# Nanobody replacements against an AsnC family protein from Streptomyces

Target, AsnC family protein: MSSNGGPDDSGEEGPHPELCDFCGAVIPGGTVEWLALVRDSSAIHAVDPRLNGKRMLVGCSREHLARLVEQYKCRPFVAAELWAGKIMRALQRHPEGISEEDLAAETGLSAEQVQRAVMWHNIEARRWLEQYGQNEDDGHDGSQ
Starting nanobody, numbered sequentially along the chain: EVQLVESGGGLVQAGGSLRLSCVASGITISGRNMAWYRQPPGNERDWVATITEYGTIYADSVKGRFTVSRDNAKNTLYLQMNSLEPEDTATYYCWDREDDIWGQGTLVTVSS

Here is the predicted structure of the unmutated complex.
């Protein structure tokens, strides 16, 4: 299945090229693409909230897709990260503010999860930056 | 030496309004996760509202009556309280979540 920057739905139906998420090579339209759906607690979907926490990976070969899937398996899935992303997205839709109850209903989170995620977000982001922003002895370039 | 200093408390009749200020020093409040709490006489400290970089979350009991805002130029967090009820009587505190710093509090008394 070709999934390229989403055509605007104004009637474009033909296949269009994708980029391999591993190497960046163009995958010509009409060729076989290698696809996987993986868990990713940082992924917040713009249109379908049921896709939150999931990322579609595209590879130009079975080997590149397998490498991508393995990279994502090594990344921690952090429930509070997903909760915070859902909350931040909902807050952007309510510039006047929102009650805890309405936020819970809109995000599908419990009131306790909302409280924990809001309190956790700034602490976790700061702790994450201190762990990774100061030292880079990872040797791994995940942003390729 | 982060400091938070609340002010603006006082005596007000039910149905009235009051604006509290929390002046911060030692930090820049822009974009920070900050909160207002209150402690009614003889009771535990209750959460009122949290302001984040992306927006504000209110306790159900105050939504529609209270509004949190910041003035980044004055490094000040505000709590605008409207339609006050006797149940809103409390000492109000601002809290810097990121450094776990509290202000000294300002007393609000709402008379019936």
């Amino acid at each position: 299945m070709s999934s390229n920057g989403g055509p605007d739905d104004s009637g474009e139906e033909g296949p269009h090229p994708e980029l391999c998420d591993f190497c960046g090579a163009v995958i010509p339209g009409g060729t076989v693409e290698w696809l996987a759906l993986v868990r990713d607690s940082s992924a917040i979907h713009a249109v379908d909230p049921r896709l939150n926490g999931k990322r579609m990976l595209v590879g130009c070969s079975r080997e590149h897709l397998a490498r991508l899937v393995e990279q994502y398996k090594c990344r921690p899935f952090v429930a509070a990260e997903l909760w915070a992303g859902k909350i931040m997205r909902a807050l952007q839709r309510h510039p006047e503010g929102i009650s805890e109850e309405d936020l819970a209903a809109e995000t599908g989170l419990s009131a306790e999860q909302v409280q924990r995620a809001v309190m956790w977000h700034n602490i976790e982001a700061r702790r994450w930056l201190e762990q990774y922003g100061q030292n880079e002895d990872d040797g791994h370039d995940g942003s390729q | 030496e982060v400091q938070l200093v609340e002010s603006g408390g006082g005596l007000v009749q039910a149905g009235g309004s009051l604006r509290l200020s929390c002046v911060a020093s030692g930090i820049t409040i822009s974009g920070r996760n900050m909160a207002w709490y209150r402690q009614p006489p003889g009771n535990e400290r209750d959460w009122v509202a949290t302001i984040t970089e992306y927006g504000t979350i209110y306790a159900d009991s105050v939504k529609g009556r209270f509004t949190v805002s910041r003035d980044n130029a004055k490094n000040t967090l505000y709590l605008q309280m409207n339609s006050l009820e006797p149940e809103d009587t409390a000492t109000y505190y601002c809290w810097d979540r990121e450094d776990d710093i509290w202000g000294q509090g300002t007393l609000v008394t709402v008379s019936s």

The structures and the binding effects described here all come from computation; none has been measured.

## Trial 1: p.Tyr54Leu + p.Tyr58Thr + p.Glu98Asp

Q: Should p.Tyr54Leu + p.Tyr58Thr + p.Glu98Asp go into the affinity-maturation round?

A: No; the trio is predicted to undermine binding, so the starting design stays the reference. In the reference, Tyr54 in CDR2 lies against the target's Met88, Leu91 and Gln92. Tyr58, also in CDR2, pairs backbone to backbone with target Ile98 and Glu100, and Glu98 in CDR3 sits on target Asn122 with a backbone hydrogen bond to Arg126. The variant has no reliable modelled placement, so its new contacts can't be read. Losing two aromatic rings at once may matter, but the trial can't separate the three replacements.

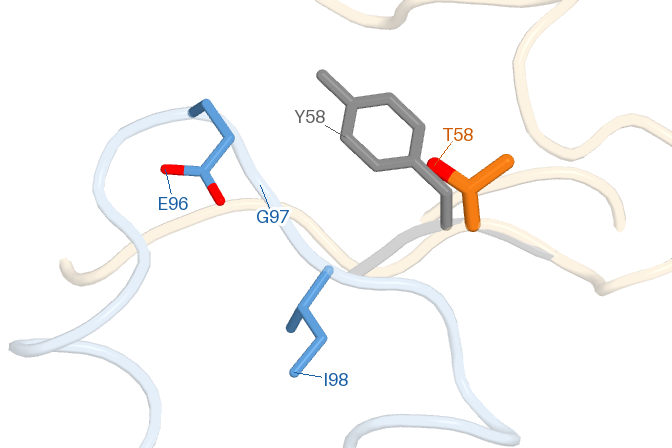
Close-up of p.Tyr58Thr, with the old side chain gray, the new one orange, and the target's Glu96, Gly97 and Ile98 blue. In every panel, a dashed line is a polar contact in that particular model; the text goes by what most predictions agree on, which may be fewer bonds.

## Trial 2: p.Tyr58Ala

Q: Is the p.Tyr58Ala variant predicted to strengthen or weaken binding to the target?

A: Predicted to weaken it; the reference is unchanged. This single replacement tests CDR2 position 58 alone. Tyr58 pairs through its backbone with target Ile98 and Glu100, and alanine could in principle do the same. Yet the model finds no dependable placement for the variant. Alanine lacks the large aromatic side chain, which probably helps hold this strand edge in place.

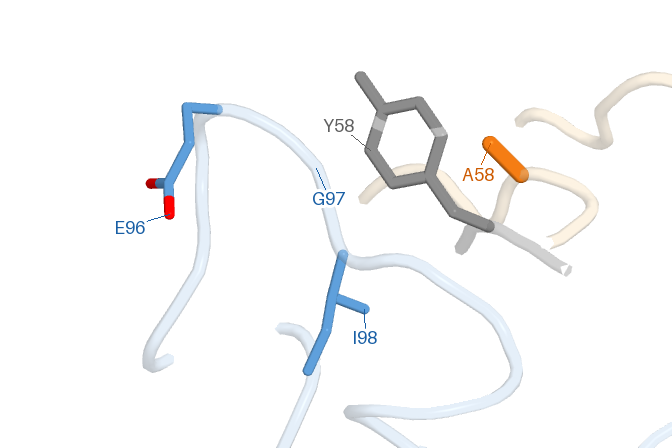
Close-up of p.Tyr58Ala beside the target's Glu96, Gly97 and Ile98.

## Trial 3: p.Tyr54Met + p.Ala59Lys + p.Arg97Gly

Q: Would p.Tyr54Met + p.Ala59Lys + p.Arg97Gly tighten or loosen the grip on the target?

A: Tighten it, by prediction, and the triple variant becomes the new reference. In CDR2, Met54 covers the same target residues as Tyr54 did: Met88, Leu91 and Gln92. Lys59, like Ala59 before it, makes no steady contact. In CDR3, Arg97 gives up its packing on target Met119, and Gly97 only grazes Met119 and Asn122. Nearby, the side chain of framework Asp60 gains a hydrogen bond to the backbone of target Glu100. Methionine is flexible and nonpolar, so it plausibly suits Met88 and Leu91, but the gain belongs to the three together.

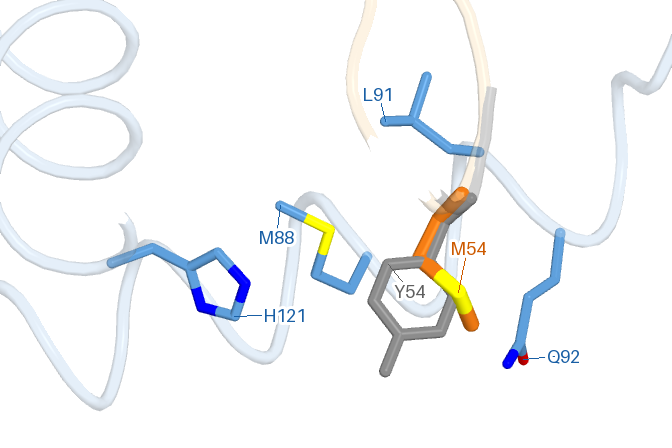
Close-up of p.Tyr54Met beside the target's Met88, Leu91, Gln92 and His121.

## Trial 4: p.Asn33Trp

Q: Should I expect p.Asn33Trp to leave binding to the target intact, or change it?

A: Change it, for the better, according to the prediction; Trp33 joins the reference. Asn33 in CDR1 hydrogen-bonds to target Asn122 and, through its side chain, to the backbone of Val118. Trp33 gives up that Val118 bond but spreads over target Ala84, Ile87, Met88, Val118 and His121. It also hydrogen-bonds to His121, while its backbone bonds to Asn122. The likely reason is size: a broad aromatic side chain covers a mostly nonpolar patch that asparagine cannot reach. As the only replacement, it earns the credit.

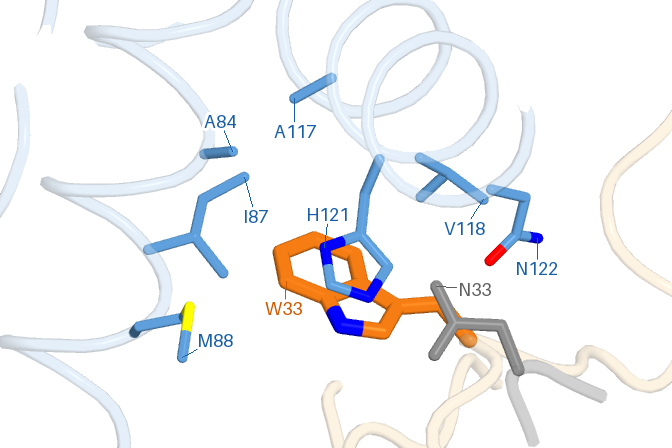
Close-up of p.Asn33Trp beside the target's Ala84, Ile87, Met88, Ala117, Val118, His121 and Asn122.

## Trial 5: p.Glu53Met + p.Tyr58Phe + p.Gly97Lys

Q: Would the p.Glu53Met + p.Tyr58Phe + p.Gly97Lys variant bind the target less well than the reference?

A: Yes, far less well, by prediction; the reference stands. In CDR2, Met53 packs on target His121, where Glu53 made only light contact, and Phe58 keeps the backbone pairing with Ile98 and Glu100. In CDR3, Gly97 loses its backbone hydrogen bond to target Asn122, and Lys97 merely brushes Met119. The whole binding pose shifts, and Trp33 leaves target Ala84. A long, charged side chain in place of glycine may be what disturbs the fit, though the three replacements aren't separated.

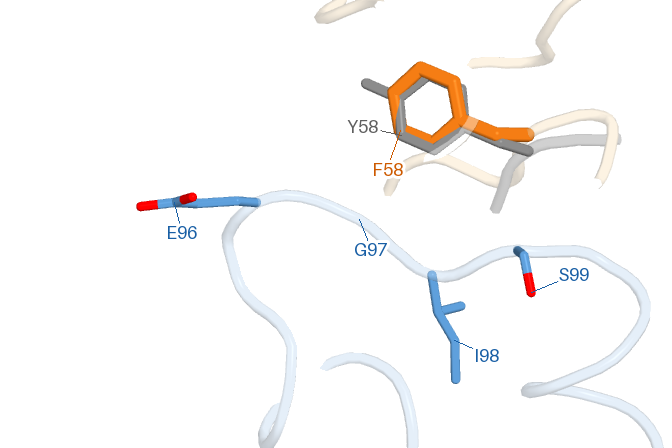
Close-up of p.Tyr58Phe beside the target's Glu96, Gly97, Ile98 and Ser99.

## Trial 6: p.Gly55Met + p.Lys59Arg + p.Asp96Glu

Q: What's the effect of p.Gly55Met + p.Lys59Arg + p.Asp96Glu on binding to the target?

A: Negative, and strongly so in the prediction; nothing is carried forward. In the reference, Gly55 and Lys59 in CDR2 only graze target Leu91 and Glu100, while Asp96 in CDR3 makes a backbone hydrogen bond to Asn122. The variant can't be placed reliably, so the contacts don't explain the drop. Two replacements preserve charge, which makes methionine's bulk at position 55 a reasonable suspect, but no more than that.

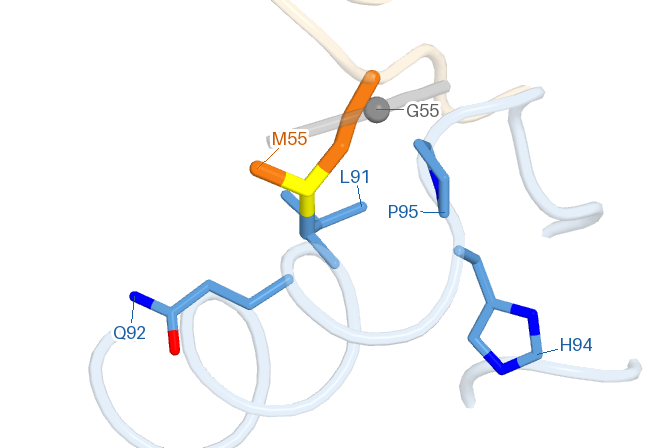
Close-up of p.Gly55Met beside the target's Leu91, Gln92, His94 and Pro95.

## Trial 7: p.Arg32Ser + p.Trp33Arg + p.Glu98Leu

Q: Should p.Arg32Ser + p.Trp33Arg + p.Glu98Leu go into the affinity-maturation round?

A: No; it is predicted to undermine binding badly, and the reference holds. In CDR1, Ser32 loses Arg32's packing on target Asn122. Arg33 keeps contact with His121 and Asn122 but abandons Ala84, Ile87, Met88 and Val118. In CDR3, Glu98 had a salt bridge with target Arg126; Leu98 instead packs on Ala125, Arg126 and Leu129. A likely factor is charge: arginine suits the nonpolar patch poorly, and leucine cannot form a salt bridge. The shares of the three remain unknown.

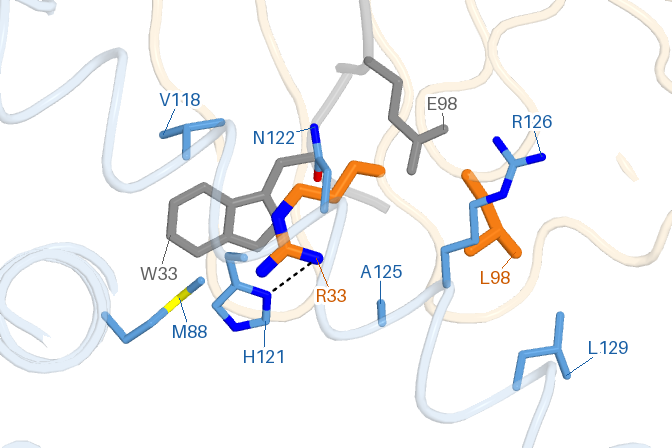
Close-up of p.Trp33Arg and p.Glu98Leu beside the target's Met88, Val118, His121, Asn122, Ala125, Arg126 and Leu129.

## Trial 8: p.Thr52Tyr

Q: Is the p.Thr52Tyr variant predicted to strengthen or weaken binding to the target?

A: Neither; predicted binding stays about the same, and the reference is kept. Thr52 in CDR2 packs on target Leu91, whereas Tyr52 reaches Met88 and His121. Around it, Trp33 gains Leu91 but leaves Ala84, Ile57 leaves Leu91, and Gly31 loses its backbone hydrogen bond to His121. The new aromatic contacts seem to be paid for by losses next door.

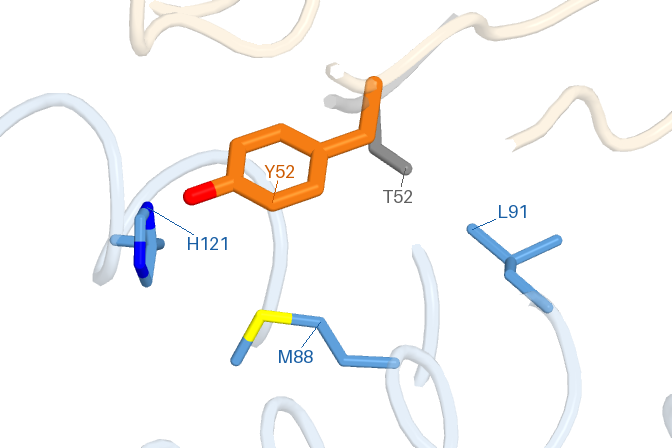
Close-up of p.Thr52Tyr beside the target's Met88, Leu91 and His121.

## Trial 9: p.Lys59Tyr + p.Gly97Asp

Q: Would p.Lys59Tyr + p.Gly97Asp tighten or loosen the grip on the target?

A: Loosen it, the prediction says, so the reference doesn't change. In CDR2, Tyr59 skims target Glu100 much as Lys59 did. In CDR3, Asp97 sits lightly near target Gln115, Val118, Met119 and Asn122 but lacks the backbone hydrogen bond that Gly97 made to Asn122. The neighboring Asp96 loses its own backbone bond to Asn122 too. Those two lost bonds are a plausible cause, though the swap at position 59 could also contribute.

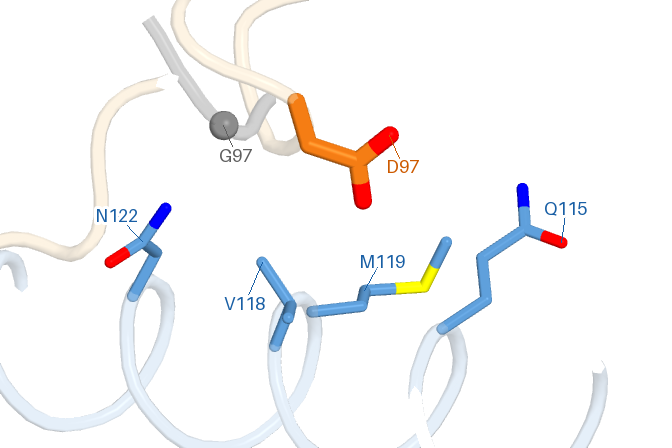
Close-up of p.Gly97Asp beside the target's Gln115, Val118, Met119 and Asn122.

## Trial 10: p.Trp33Asn + p.Met54Tyr

Q: Should I expect p.Trp33Asn + p.Met54Tyr to leave binding to the target intact, or change it?

A: Change it, for the worse, as predicted; the reference remains. Both positions return to their starting residues. In CDR1, Asn33 touches only target Asn122, giving up Ala84, Ile87, Met88, Val118 and His121. In CDR2, Tyr54 still packs on Met88 and Leu91 but not Gln92. The small, polar asparagine probably leaves the nonpolar patch uncovered, although the tyrosine may share the blame.

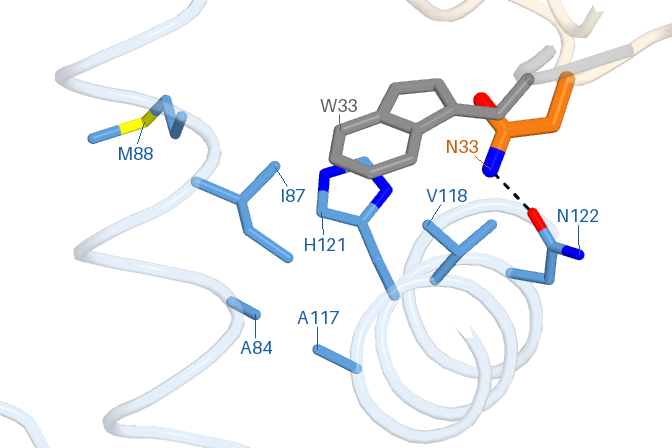
Close-up of p.Trp33Asn beside the target's Ala84, Ile87, Met88, Ala117, Val118, His121 and Asn122.

## Trial 11: p.Thr56Pro

Q: Would the p.Thr56Pro variant bind the target less well than the reference?

A: No, about as well, by prediction; the reference is retained. Thr56 in CDR2 pairs backbone to backbone with target Ile98. Pro56 keeps that pairing and adds packing on Glu96 and Gly97. The key bond survives, which fits the unchanged result, but the contacts don't show why the added packing brings no benefit.

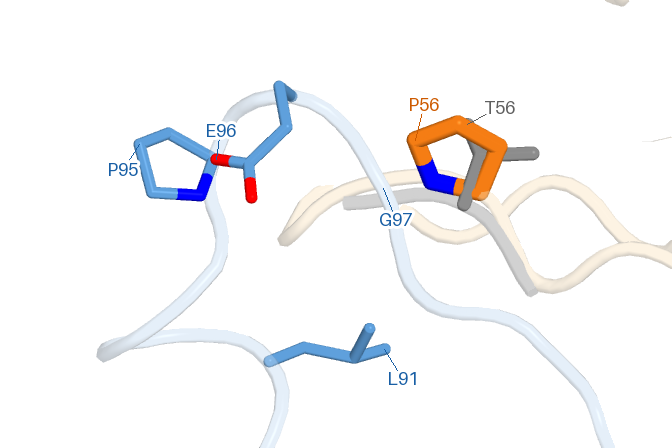
Close-up of p.Thr56Pro beside the target's Leu91, Pro95, Glu96 and Gly97.

## Trial 12: p.Gly31Ser + p.Trp33Val + p.Met54Tyr

Q: What's the effect of p.Gly31Ser + p.Trp33Val + p.Met54Tyr on binding to the target?

A: Negative, in the prediction, and the reference stays put. In CDR1, Ser31 lacks Gly31's backbone hydrogen bond to target His121, and Val33 packs only on Asn122. In CDR2, Tyr54 holds the same three target residues as Met54: Met88, Leu91 and Gln92. Valine is nonpolar like the patch beneath Trp33, but is probably too small to span it. The joint result doesn't prove that this is the cause.

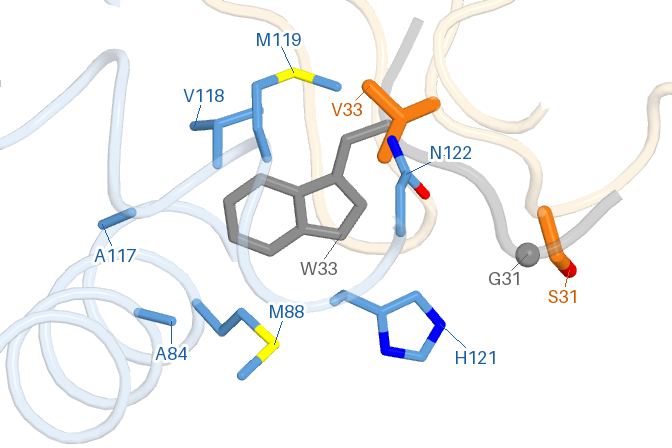
Close-up of p.Trp33Val and p.Gly31Ser beside the target's Ala84, Met88, Ala117, Val118, Met119, His121 and Asn122.

## Trial 13: p.Glu53Asp + p.Ile57Lys

Q: Should p.Glu53Asp + p.Ile57Lys go into the affinity-maturation round?

A: No; it is predicted to undermine binding severely, and the reference is unaltered. Both positions are in CDR2. Glu53 makes only light contact with target Met88 and His121, while Ile57 packs among Leu91, Ile98 and Leu103. No trustworthy placement emerges for the variant. Putting lysine's charge among those nonpolar side chains is the likelier problem, since aspartate keeps glutamate's charge, but the pair was tried only together.

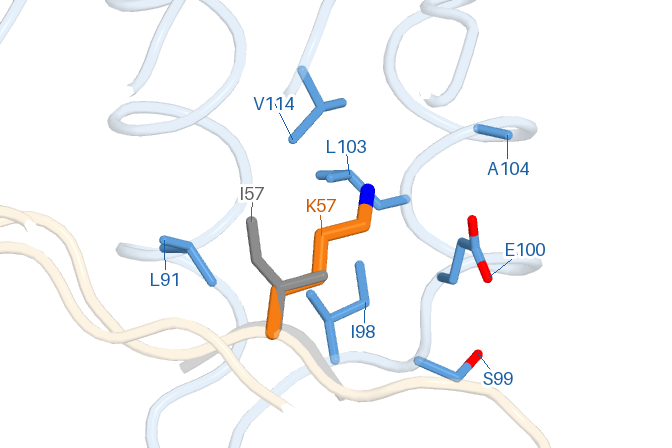
Close-up of p.Ile57Lys, laid onto the earlier design's pose, beside the target's Leu91, Ile98, Ser99, Glu100, Leu103, Ala104 and Val114.

## Trial 14: p.Gly55Ser

Q: Is the p.Gly55Ser variant predicted to strengthen or weaken binding to the target?

A: Neither; binding is predicted to stay about level, and the reference is not replaced. Gly55 in CDR2 only skims target Leu91. The side chain of Ser55 hydrogen-bonds to the backbone of Leu91 and His94, and the residue also packs on Pro95. These look like gains, yet none shows in the outcome. Perhaps the polar groups give up water to make the new bonds, which would offset their value.

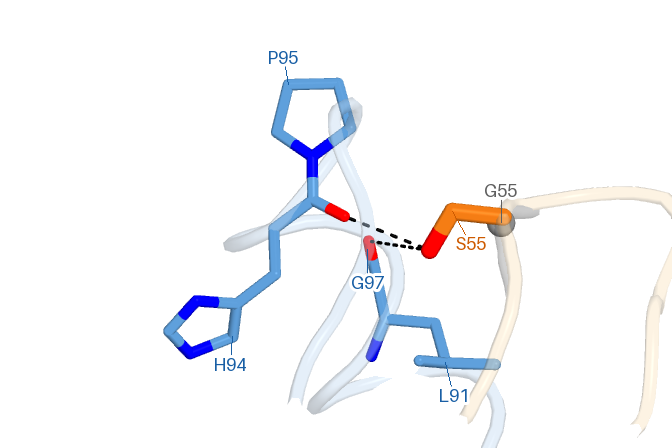
Close-up of p.Gly55Ser beside the target's Leu91, His94, Pro95 and Gly97.

## Trial 15: p.Thr50His + p.Glu98Asp

Q: Would p.Thr50His + p.Glu98Asp tighten or loosen the grip on the target?

A: Loosen it, on the model's account, leaving the reference as it was. In CDR2, His50 drops even the light touch Thr50 had on target Val118. In CDR3, Asp98 loses Glu98's salt bridge with Arg126 and only grazes Asn122. Trp33 also loses its packing on Ala84 and its hydrogen bond to His121, while Lys59 gains a salt bridge with Glu100. Aspartate carries the same charge as glutamate but is shorter, so it may not reach Arg126; histidine's share is unresolved.

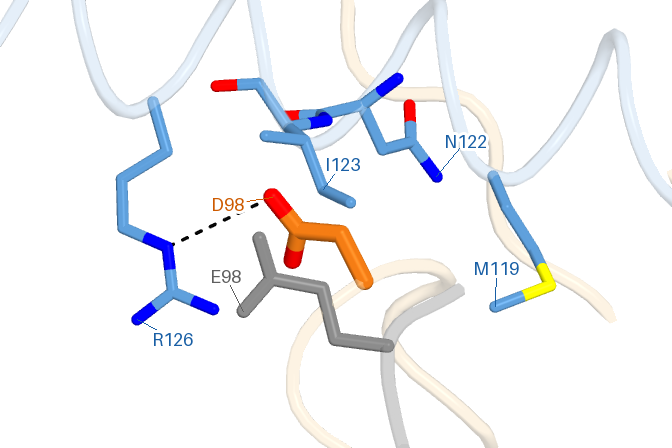
Close-up of p.Glu98Asp beside the target's Met119, Asn122, Ile123 and Arg126.

## Trial 16: p.Ile57Asn + p.Tyr58Asp + p.Glu98Leu

Q: Should I expect p.Ile57Asn + p.Tyr58Asp + p.Glu98Leu to leave binding to the target intact, or change it?

A: Change it, much for the worse, by prediction; the reference persists. In CDR2, Asn57 keeps target Ile98 and Leu103 but loses Leu91, and Asp58 retains the backbone pairing with Ile98 and Glu100. In CDR3, Leu98 packs on Asn122, Ile123 and Arg126 without the salt bridge to Arg126. Polarity seems mismatched at both ends, with asparagine facing nonpolar residues and leucine facing a charged one. The trial can't weigh the three separately.

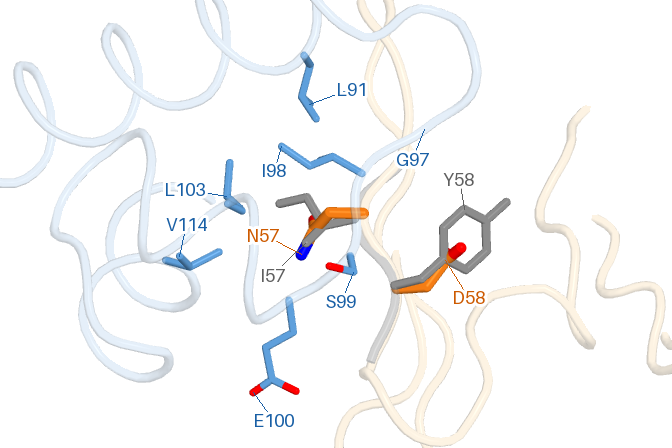
Close-up of p.Ile57Asn and p.Tyr58Asp beside the target's Leu91, Gly97, Ile98, Ser99, Glu100, Leu103 and Val114.

## Trial 17: p.Arg32Gln + p.Glu53Trp + p.Gly55Pro

Q: Would the p.Arg32Gln + p.Glu53Trp + p.Gly55Pro variant bind the target less well than the reference?

A: Yes, less well, if the prediction holds; the reference is maintained. In CDR1, Gln32 keeps Arg32's packing on target Asn122 and adds a hydrogen bond. In CDR2, Trp53 finds only a light touch on Met88, Pro55 packs on Leu91 and Pro95, and Met54 loses its packing on Met88. That last loss may count, but overall the contacts don't clearly explain the decline.

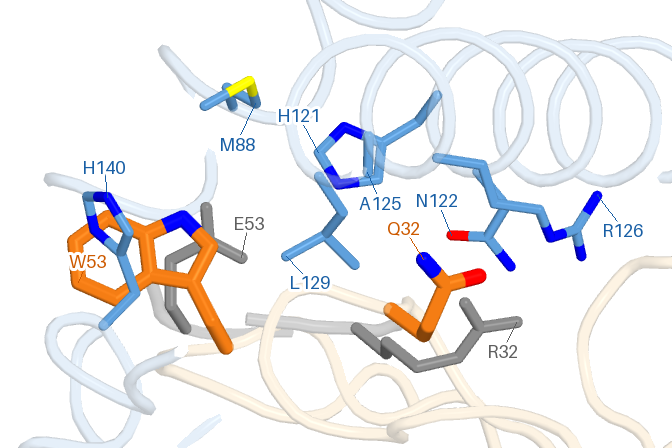
Close-up of p.Arg32Gln and p.Glu53Trp beside the target's Met88, His121, Asn122, Ala125, Arg126, Leu129 and His140.

## Trial 18: p.Thr50Phe + p.Asp96Glu

Q: What's the effect of p.Thr50Phe + p.Asp96Glu on binding to the target?

A: Positive, in the prediction, and the pair enters the reference. In CDR2, Thr50 barely meets target Val118, while Phe50 packs on Val114 and Gln115. In CDR3, Glu96 loses Asp96's backbone hydrogen bond to Asn122 and keeps only a light touch there. Elsewhere, Trp33 gains Ala117, framework Trp47 gains Ala111, and Glu53 gains a hydrogen bond to His121. Phenylalanine's larger nonpolar surface probably helps, but the two replacements share the credit.

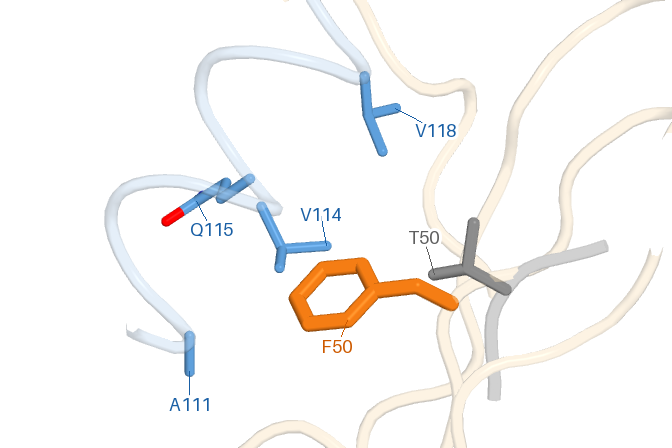
Close-up of p.Thr50Phe beside the target's Ala111, Val114, Gln115 and Val118.

## The best design

The last reference is the overall best, and is predicted to bind far better than the start. It carries Trp33, Phe50, Met54, Lys59, Glu96 and Gly97.

Final nanobody: EVQLVESGGGLVQAGGSLRLSCVASGITISGRWMAWYRQPPGNERDWVAFITEMGTIYKDSVKGRFTVSRDNAKNTLYLQMNSLEPEDTATYYCWEGEDDIWGQGTLVTVSS

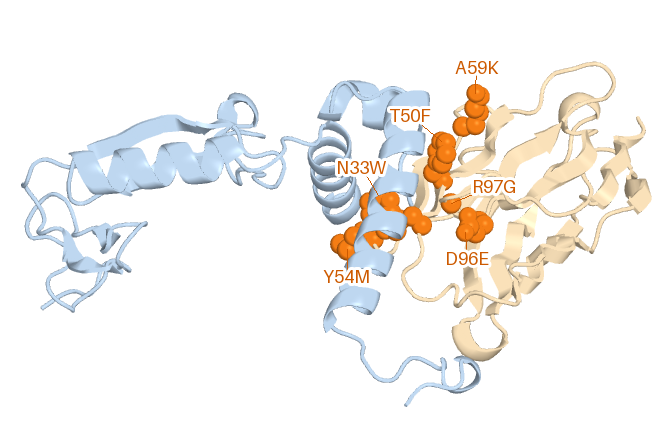
The whole final complex, with the target pale blue, the binder pale orange, and the side chains that differ from the start shown as orange spheres.

## What this target wants from a binder

Q: Which positions carry the interface, and what does each need?

A: The predictions favor a large aromatic side chain at position 33, over the target's Ala84, Ile87, Met88, Ala117 and Val118. Tryptophan gains there on its own; arginine, asparagine and valine all appear in weaker variants, though always with other replacements. Phenylalanine at 50 extends this nonpolar contact toward Val114, in a gain shared with Glu96. At 54, methionine and tyrosine make similar contacts, so the preference for methionine is tentative.

Position 57 appears to need a nonpolar residue such as isoleucine, facing Leu91, Ile98 and Leu103. Tyrosine is the safest choice at 58, where alanine alone weakens predicted binding. At 98, glutamate matches target Arg126; leucine and aspartate both lose the salt bridge, in variants with other replacements.

Q: What is best avoided?

A: The predictions advise against charged or polar residues at 33 and 57, and more cautiously against lysine or aspartate at 97, where glycine's backbone bonds to Asn122. Positions 52, 55 and 56 accept tyrosine, serine and proline respectively without predicted gain or loss, so they offer freedom more than strength. Methionine or proline at 55 is riskier, having appeared only in weaker combinations. New contacts alone are no guarantee of tighter predicted binding.